Interviewer: The target is a DUF1877 family protein from Micromonosporaceae, or possibly one domain of it, and the binder is a 91-residue minibinder.

Target sequence: MNTDYFVADRPRAVALAEYGPAGTEVPMLLMKWVEPRVLGSKLWAIIDDLPGSASSDGLPFDLGQRDAVEEVVLMNNSEGTSGIVQIADGFVQVLAALSAGRIPAVAQRWSTAEEWFGPWEPNELDDTVEGLCDLARHVNGRDHHMYMWWSI

Starting binder: MIKLQKFKFEAPKDPYEVLRIVMIKLKKLPEEDRELSQLFVMMLQIGISEAKANGSDEVVIYIPKEPEFTDESFEKIKKIIEEVIEEVNNQ

Predicted complex (target, then binder):
């Protein structure tokens, strides 16, 4: 399943709903199976250094009001084979502000989340976190957001 | 055209916790169920978000019916999701 993250204004994001950002000029990070709600919210909590954010003990922890998915923007067809979600601006802001020196430790903690389906190779998520941070820095002005295009 | 199968679930009172537990349980299924499990997780996350936005008490998702996906695998994953939602909603 494609999970392509990109930066655009809303009219542009809607225009990309059918075929996604790949092959266009928008800033993007093309990925697969990077789930934005559970794993994105967990990354947000890890960046903010909340207690128990990387815990696998099954105990609930308080994310505060951190939900990395702002809204479903649209589903491209009536049967829902592709679509666009908007990533929360608060999460984008912490990604954009994350210092490069913190990325390895943040990515390591994120890689240990038990919600990941597959095992990660050592340091495999370093580039993913760096890519998300670089993408977040392209969000300029109040009209631009980070979106995820998904396609099954 | 891709053939799709429709599923309906009760809307979770705690979407994050339901999704988290579903992800943990489904990743323990055999390798042959991995792709279908990942599809259910991704589509469930989207369907929950849409139900919340619409104020619906019902989550509707569509899952592709690929030849390698068996009816037994669909039913197994559906039951896991239903049981997790029921357990979490009744806490």
């Amino acid at each position: 399943m494609n999970t392509d993250y990109f930066v655009a204004d809303r009219p542009r994001a809607v225009a990309l709903a059918e075929y996604g950002p790949a092959g266009t000029e928008v800033p993007m990070l093309l990925m697969k199976w990077v789930e934005p709600r559970v794993l994105g919210s967990k990354l947000w909590a890890i960046i903010d250094d909340l207690p128990g954010s990387a815990s696998s003990d099954g105990l609930p922890f308080d994310l505060g009001q951190r939900d990395a998915v702002e809204e479903v923007v649209l589903m491209n067809n009536s049967e829902g084979t592709s679509g666009i979600v908007q990533i929360a601006d608060g999460f984008v802001q912490v990604l954009a502000a994350l210092s490069a020196g913190r990325i390895p430790a943040v990515a390591q903690r994120w890689s240990t989340a038990e919600e990941w389906f597959g095992p990660w190779e050592p340091n495999e998520l370093d580039d993913t976190v760096e890519g998300l941070c670089d993408l977040a820095r392209h969000v300029n002005g109040r009209d631009h957001h980070m979106y995820m295009w998904w396609s099954i | 055209m891709i053939k799709l199968q429709k599923f309906k679930f009760e809307a979770p009172k705690d979407p994050y916790e339901v999704l988290r537990i579903v992800m943990i349980k489904l990743k323990k299924l055999p390798e042959e169920d991995r792709e279908l499990s990942q599809l259910f997780v991704m589509m469930l996350q989207i369907g929950i978000s849409e139900a919340k936005a619409n104020g619906s008490d019902e989550v509707v998702i569509y899952i592709p019916k690929e030849p390698e996906f068996t009816d037994e695998s669909f039913e197994k994953i559906k039951k896991i999701i239903e049981e997790v939602i029921e357990e979490v909603n009744n806490q």

What is the site like?

Designer: Binder helix 1 lies against the target's Val38 and its loop from Glu114 to Phe117. Helix 2 covers target Trp33, Arg37, Met75 and Trp150, and also meets Phe117. Every structure and change in binding here is computed, not measured.

Interviewer: The first step is Ser49Tyr, in helix 2, where the serine hydrogen-bonds to target Arg37. Is predicted binding lost?

Designer: Yes, it declines. Tyrosine rests against Arg37 without the hydrogen bond, suggesting that a small polar group suits this spot better. Serine stays.

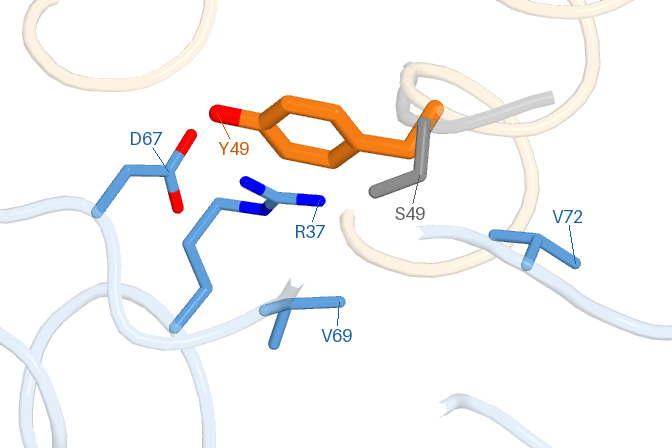
Ser49Tyr, with the old side chain gray, the new one orange, and target residues including Arg37 and Asp67 blue. These views use one predicted model apiece and draw its polar contacts as dashes; the text goes by what most predictions agree on, which may be fewer bonds.

Interviewer: Binder Ile24 touches target Glu114, and binder Gln38 meets target Trp33 and Phe117. Is Ile24Tyr + Gln38Val likely to strengthen binding?

Designer: No, it probably weakens it greatly, and both edits are dropped. No reliable bound arrangement emerges, so I cannot tell which is responsible.

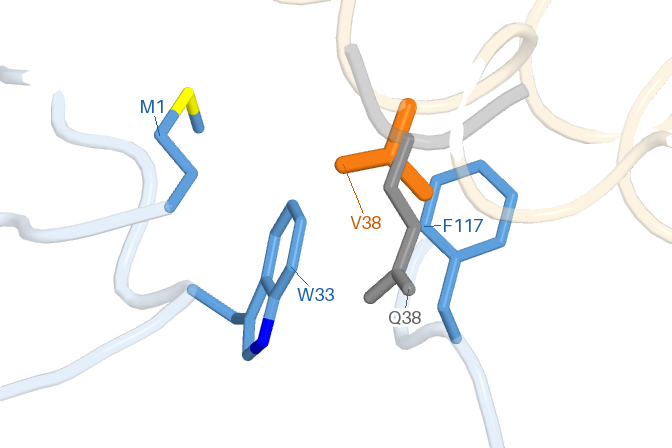
Gln38Val beside target Met1, Trp33 and Phe117.

Interviewer: Met23, in binder helix 1, lies against target Val38, Leu39 and Glu115. Which is predicted to bind more tightly, Met23His or the parent sequence?

Designer: Neither; they look equivalent. Histidine gives up Val38 and Leu39 but hydrogen-bonds to the Glu115 backbone, perhaps an even trade of nonpolar for polar contact. Methionine stays.

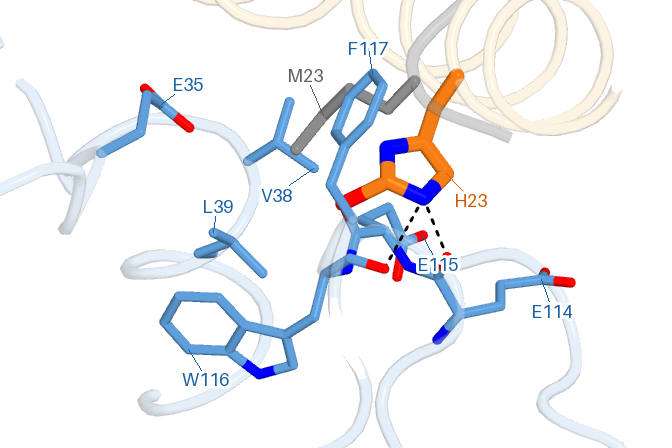
Met23His among target Val38, Leu39, Glu115 and Phe117.

Interviewer: How would binding shift with Ile24His, replacing the isoleucine beside target Glu114?

Designer: It would likely weaken, so the edit is discarded. Histidine keeps the Glu114 contact and adds a hydrogen bond to target Glu115, so the contacts don't explain the decline. In general, a new hydrogen bond must repay the cost of taking both partners away from water.

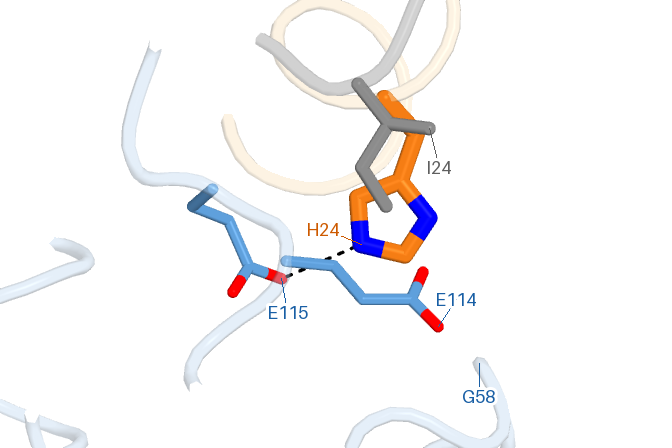
Ile24His next to target Glu114 and Glu115.

Interviewer: Leu19, in binder helix 1, touches target Arg37 and Val38. Does Leu19Val leave predicted affinity intact?

Designer: Yes, it holds. The shorter valine reaches only Val38, suggesting that this position's contact with Arg37 adds little. With nothing gained, leucine remains.

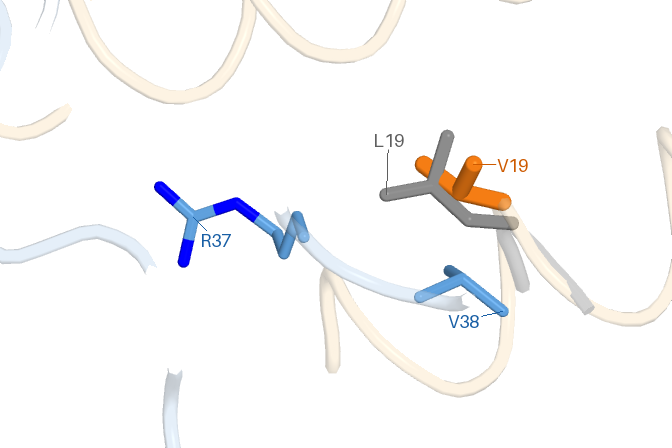
Leu19Val facing target Arg37 and Val38.

Interviewer: In helix 2, binder Leu39 rests on target Trp33. Is Leu39Val expected to increase affinity?

Designer: No change is expected. Valine still meets Trp33, and either nonpolar side chain apparently serves against that ring. The parent sequence is unchanged.

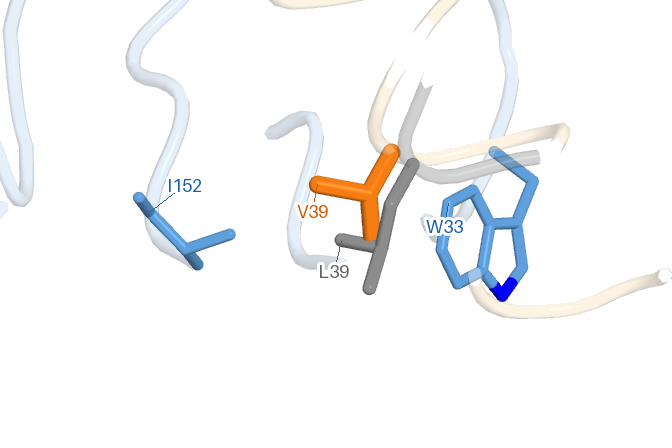
Leu39Val near target Trp33 and Ile152.

Interviewer: Gln38Phe replaces the helix 2 glutamine that meets target Trp33 and Phe117. Does predicted binding suffer?

Designer: No, it improves, and Gln38Phe enters the parent sequence. The ring keeps both partners and adds target Met1, Thr3 and Glu35. A broad, flat side chain plausibly fills this partly aromatic patch better.

The binder also shifts. Its Arg20 forms a salt bridge with target Glu115 and its Tyr16 hydrogen-bonds to the backbone of target Val38, while its Leu39 leaves Trp33 and its Val41 leaves Phe117. Some of the benefit may come from that rearrangement.

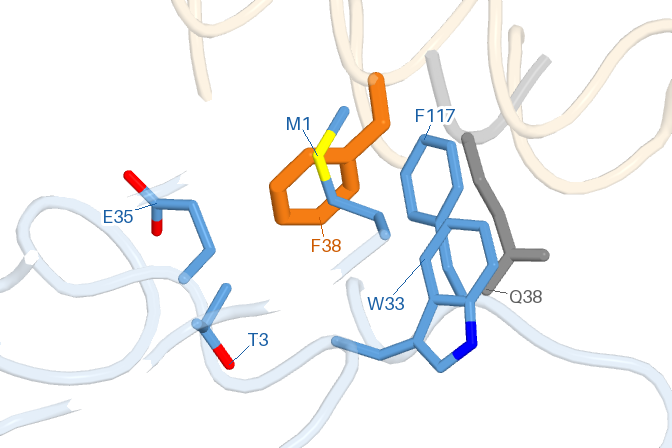
Gln38Phe among target Met1, Thr3, Trp33, Glu35 and Phe117.

Interviewer: Binder Arg34, in helix 2, now touches target Trp33, while binder Tyr62, in strand 2, has no lasting partner. Is Arg34Thr + Tyr62Val likely to strengthen binding?

Designer: No, it is probably neutral, and neither edit is kept. Threonine still meets Trp33 and valine finds no steady partner either, which may be why so little changes.

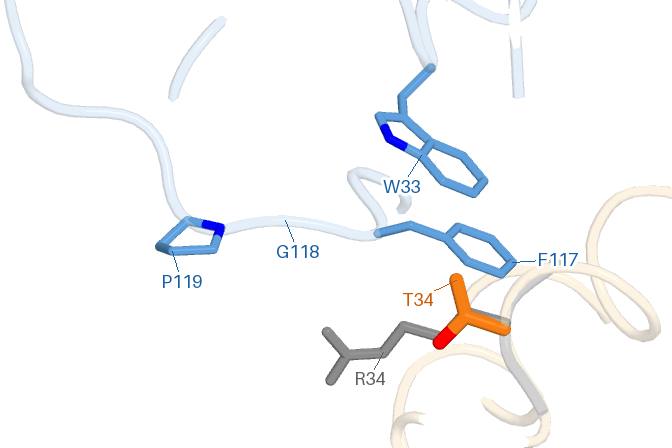
Arg34Thr near target Trp33 and Phe117.

Interviewer: In helix 2, binder Glu35 only grazes target Met1, Trp33 and Ile152, and binder Val41 makes no consistent contact. Which should bind more tightly, Glu35Pro + Val41Lys or the parent sequence?

Designer: The parent sequence, by a wide predicted margin, so it stays. The variant cannot be placed convincingly on the target. Proline may disrupt the helix, or lysine may bring charge into nonpolar surroundings, but this step cannot separate the two.

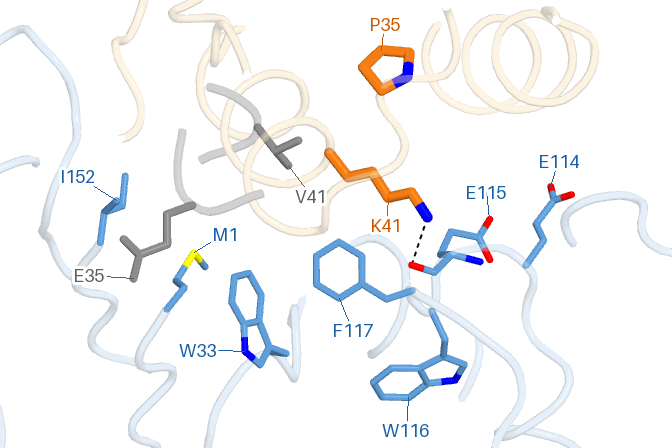
Glu35Pro + Val41Lys, with target Met1, Trp33, Phe117 and Ile152.

Interviewer: Binder Phe38 touches target Met1, Thr3, Trp33, Glu35 and Phe117. How would binding shift with Phe38Ile?

Designer: It would likely weaken sharply, so phenylalanine stays. Isoleucine misses Thr3 and Glu35, binder Leu39 loses target Trp150, and binder Tyr16 loses its hydrogen bond. Being nonpolar seems insufficient here, and a side chain that branches close to the backbone may fit poorly.

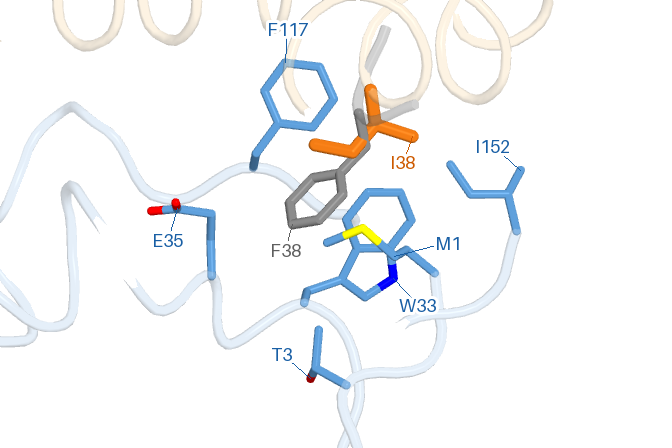
Phe38Ile among target Met1, Thr3, Trp33, Glu35 and Phe117.

Interviewer: Binder Lys27, in helix 1, hydrogen-bonds to the backbone of target Glu114 and lies along Trp116 and Phe117. Binder Arg34 touches target Trp33. Does Lys27Leu + Arg34Met leave affinity intact?

Designer: No, predicted affinity drops, and the pair is set aside. Leucine touches target Glu115, and methionine moves to Phe117. Leucine cannot make lysine's hydrogen bond, a plausible cause, although either edit could contribute.

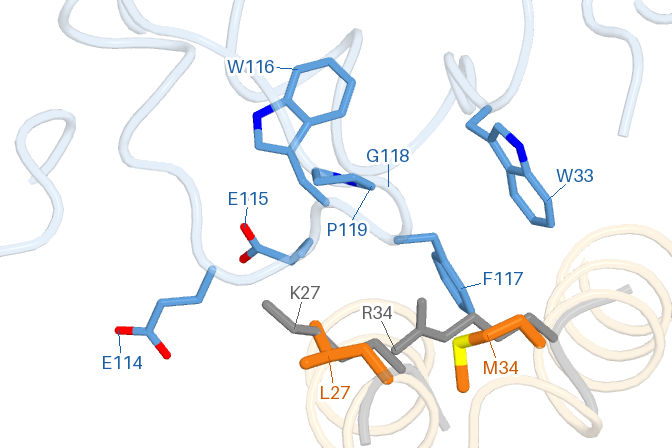
Lys27Leu + Arg34Met beside target Trp33 and the loop from Glu114 to Pro119.

Interviewer: Met42, in binder helix 2, sits against target Trp150. Is Met42Lys expected to increase affinity?

Designer: No; a large decrease is expected, and no dependable complex emerges. Lysine is similarly long and flexible, but burying its charge in this nonpolar spot is probably costly. Methionine stays.

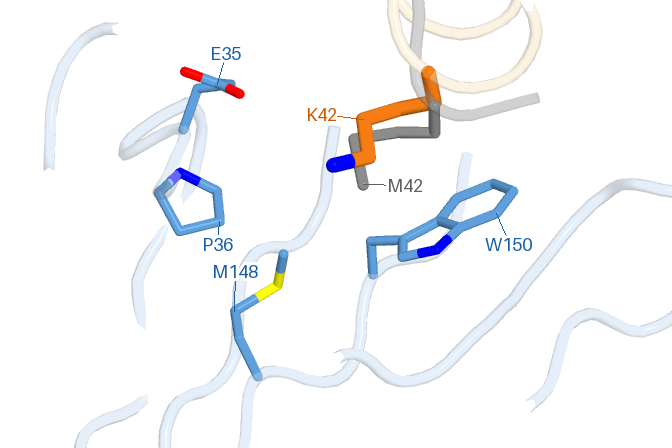
Met42Lys near target Pro36, Met148 and Trp150.

Interviewer: Binder Arg20, in helix 1, touches target Val38 and forms the salt bridge with Glu115. Is predicted binding lost with Arg20Met?

Designer: Yes, it declines, so arginine stays. Methionine keeps Val38 but loses Glu115 altogether, and binder Tyr16 loses its hydrogen bond. A long, positive side chain seems better matched to this acidic loop.

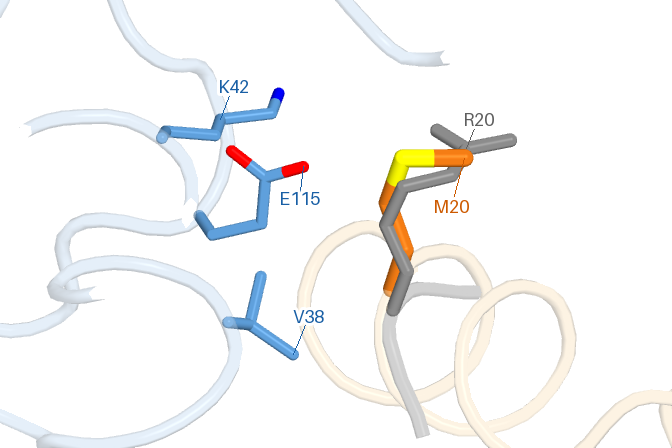
Arg20Met with target Val38, Lys42 and Glu115.

Interviewer: Lys27Tyr replaces the lysine bonded to the backbone of target Glu114. Is it likely to strengthen binding?

Designer: No, it probably weakens it, and it is not kept. Tyrosine lies along target Glu115 to Phe117 and hydrogen-bonds to the backbone of Trp116 and Phe117. Those bonds apparently don't compensate for losing the Glu114 bond or the positive charge. Binder Met23 also loses touch with Phe117.

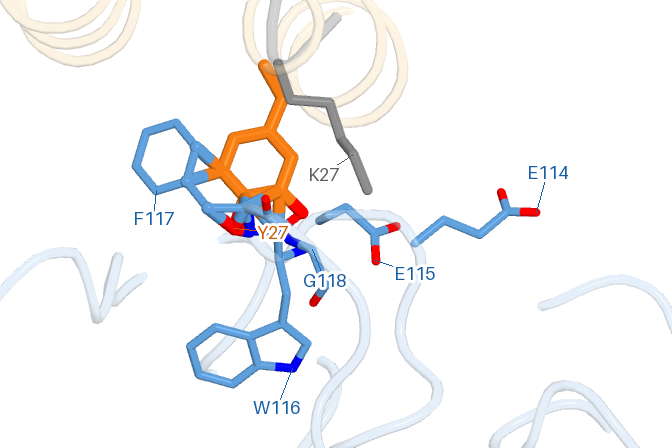
Lys27Tyr along the target loop from Glu114 to Gly118.

Interviewer: Binder Tyr16, in helix 1, bonds to the backbone of target Val38 and touches Leu63, while binder Phe38 occupies the patch around target Trp33. Which is predicted to bind more tightly, Tyr16Leu + Phe38Lys or the parent sequence?

Designer: Neither; they look alike, and the parent sequence stands. Leucine meets target Arg37, Val38 and Asp67, and lysine keeps Trp33 and Phe117. The binder shifts, losing its Arg20 salt bridge but returning its Leu39 to Trp33 and its Val41 to Phe117. Either the shift or the leucine may offset the missing ring, so phenylalanine is not indispensable in every setting.

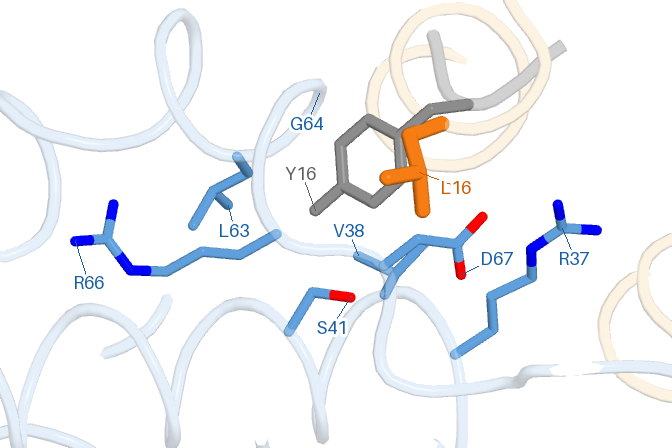
Tyr16Leu near target Arg37, Val38, Leu63 and Asp67.

Interviewer: Glu66, in a binder loop, just brushes target Thr81 and Ile152. How would binding shift with Glu66Tyr?

Designer: It would probably not shift, and glutamate remains. Tyrosine hydrogen-bonds to target Glu79 and rests on Thr81, while binder Tyr16 loses its hydrogen bond. These changes may cancel, or contacts at this edge may count for little.

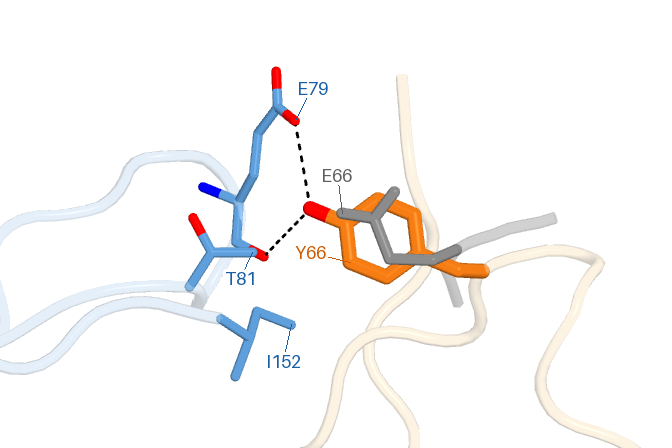
Glu66Tyr beside target Glu79, Thr81 and Ile152.

Interviewer: Lys27Leu, on its own, replaces the lysine that engages target Glu114, Trp116 and Phe117. Does it leave affinity intact?

Designer: No, predicted affinity falls, so lysine stays. Leucine keeps both aromatic neighbors but lacks the Glu114 hydrogen bond, and binder Tyr16 again loses its own bond. Every replacement here removes the Glu114 bond and the positive charge, suggesting that one or both matter.

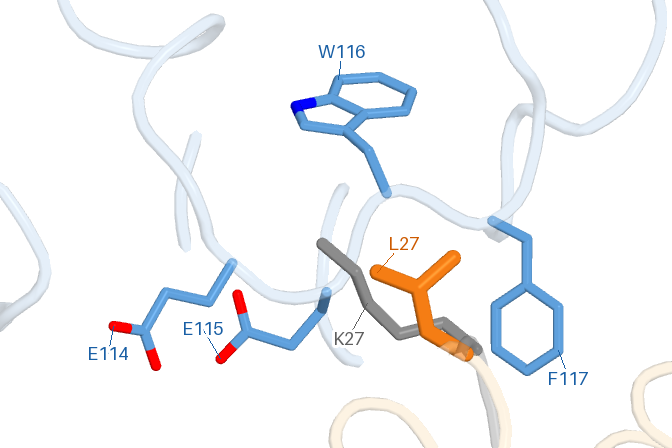
Lys27Leu against target Glu114, Trp116 and Phe117.

Interviewer: In helix 2, binder Gln45 hydrogen-bonds to target Glu35 and Arg37, and binder Ile46 touches target Val72 and Met75. Is Gln45Ser + Ile46Met expected to increase affinity?

Designer: Yes, an increase is expected, and both edits are carried forward. Serine bonds to Arg37 through its side chain and backbone, and binder Ser49 regains its bond to that arginine. Methionine keeps isoleucine's partners and also reaches target Val85 and Trp150. Fuller nonpolar packing, a better hold on Arg37, or both could explain the gain, which comes despite losing the salt bridge from binder Arg20.

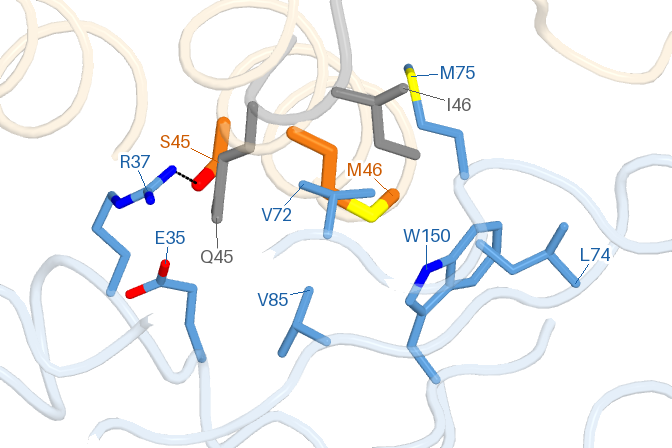
Gln45Ser + Ile46Met among target Arg37, Val72, Met75, Val85 and Trp150.

Interviewer: Which design is best overall?

Designer: The one carrying Gln38Phe + Gln45Ser + Ile46Met. It is predicted to bind far better than the start, with a confidently modelled interface.

Final binder: MIKLQKFKFEAPKDPYEVLRIVMIKLKKLPEEDRELSFLFVMMLSMGISEAKANGSDEVVIYIPKEPEFTDESFEKIKKIIEEVIEEVNNQ

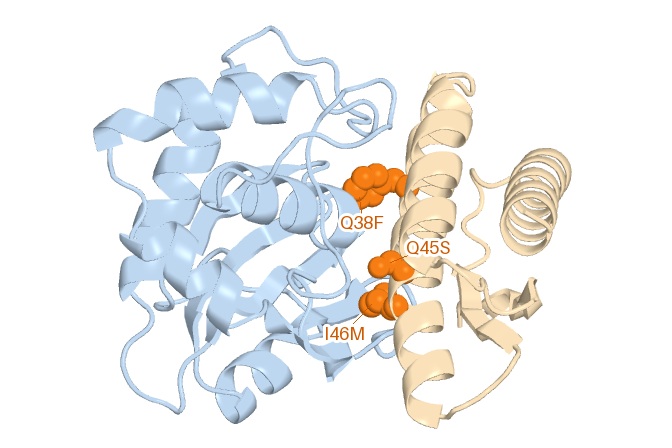
The final complex, with the target pale blue, the binder pale orange, and the side chains from Gln38Phe + Gln45Ser + Ile46Met as orange spheres.

Interviewer: What does this target want from a binder?

Designer: The predictions favor a nonpolar face on helix 2: phenylalanine at binder position 38 against target Trp33 and Phe117, and methionine at 42 against target Trp150. They also favor a flexible methionine at 46 together with serine at 45, tested only as a pair. Small hydrogen-bonding side chains at binder positions 45 and 49 appear to suit target Arg37.

On helix 1, they favor Lys27 bonding to the backbone of the target's acidic loop, with binder Ile24 and Arg20 alongside, although the arginine's salt bridge itself seems dispensable. Binder positions 19, 23, 39 and 66 tolerate the edits tried without benefiting.

They argue against lysine at 42, isoleucine at 38, tyrosine at 49, histidine at 24, methionine at 20, and leucine or tyrosine at 27, as well as Ile24Tyr + Gln38Val and Glu35Pro + Val41Lys. Extra hydrogen bonds alone do not reliably improve predicted binding; the side chain's shape and charge seem to have to fit too.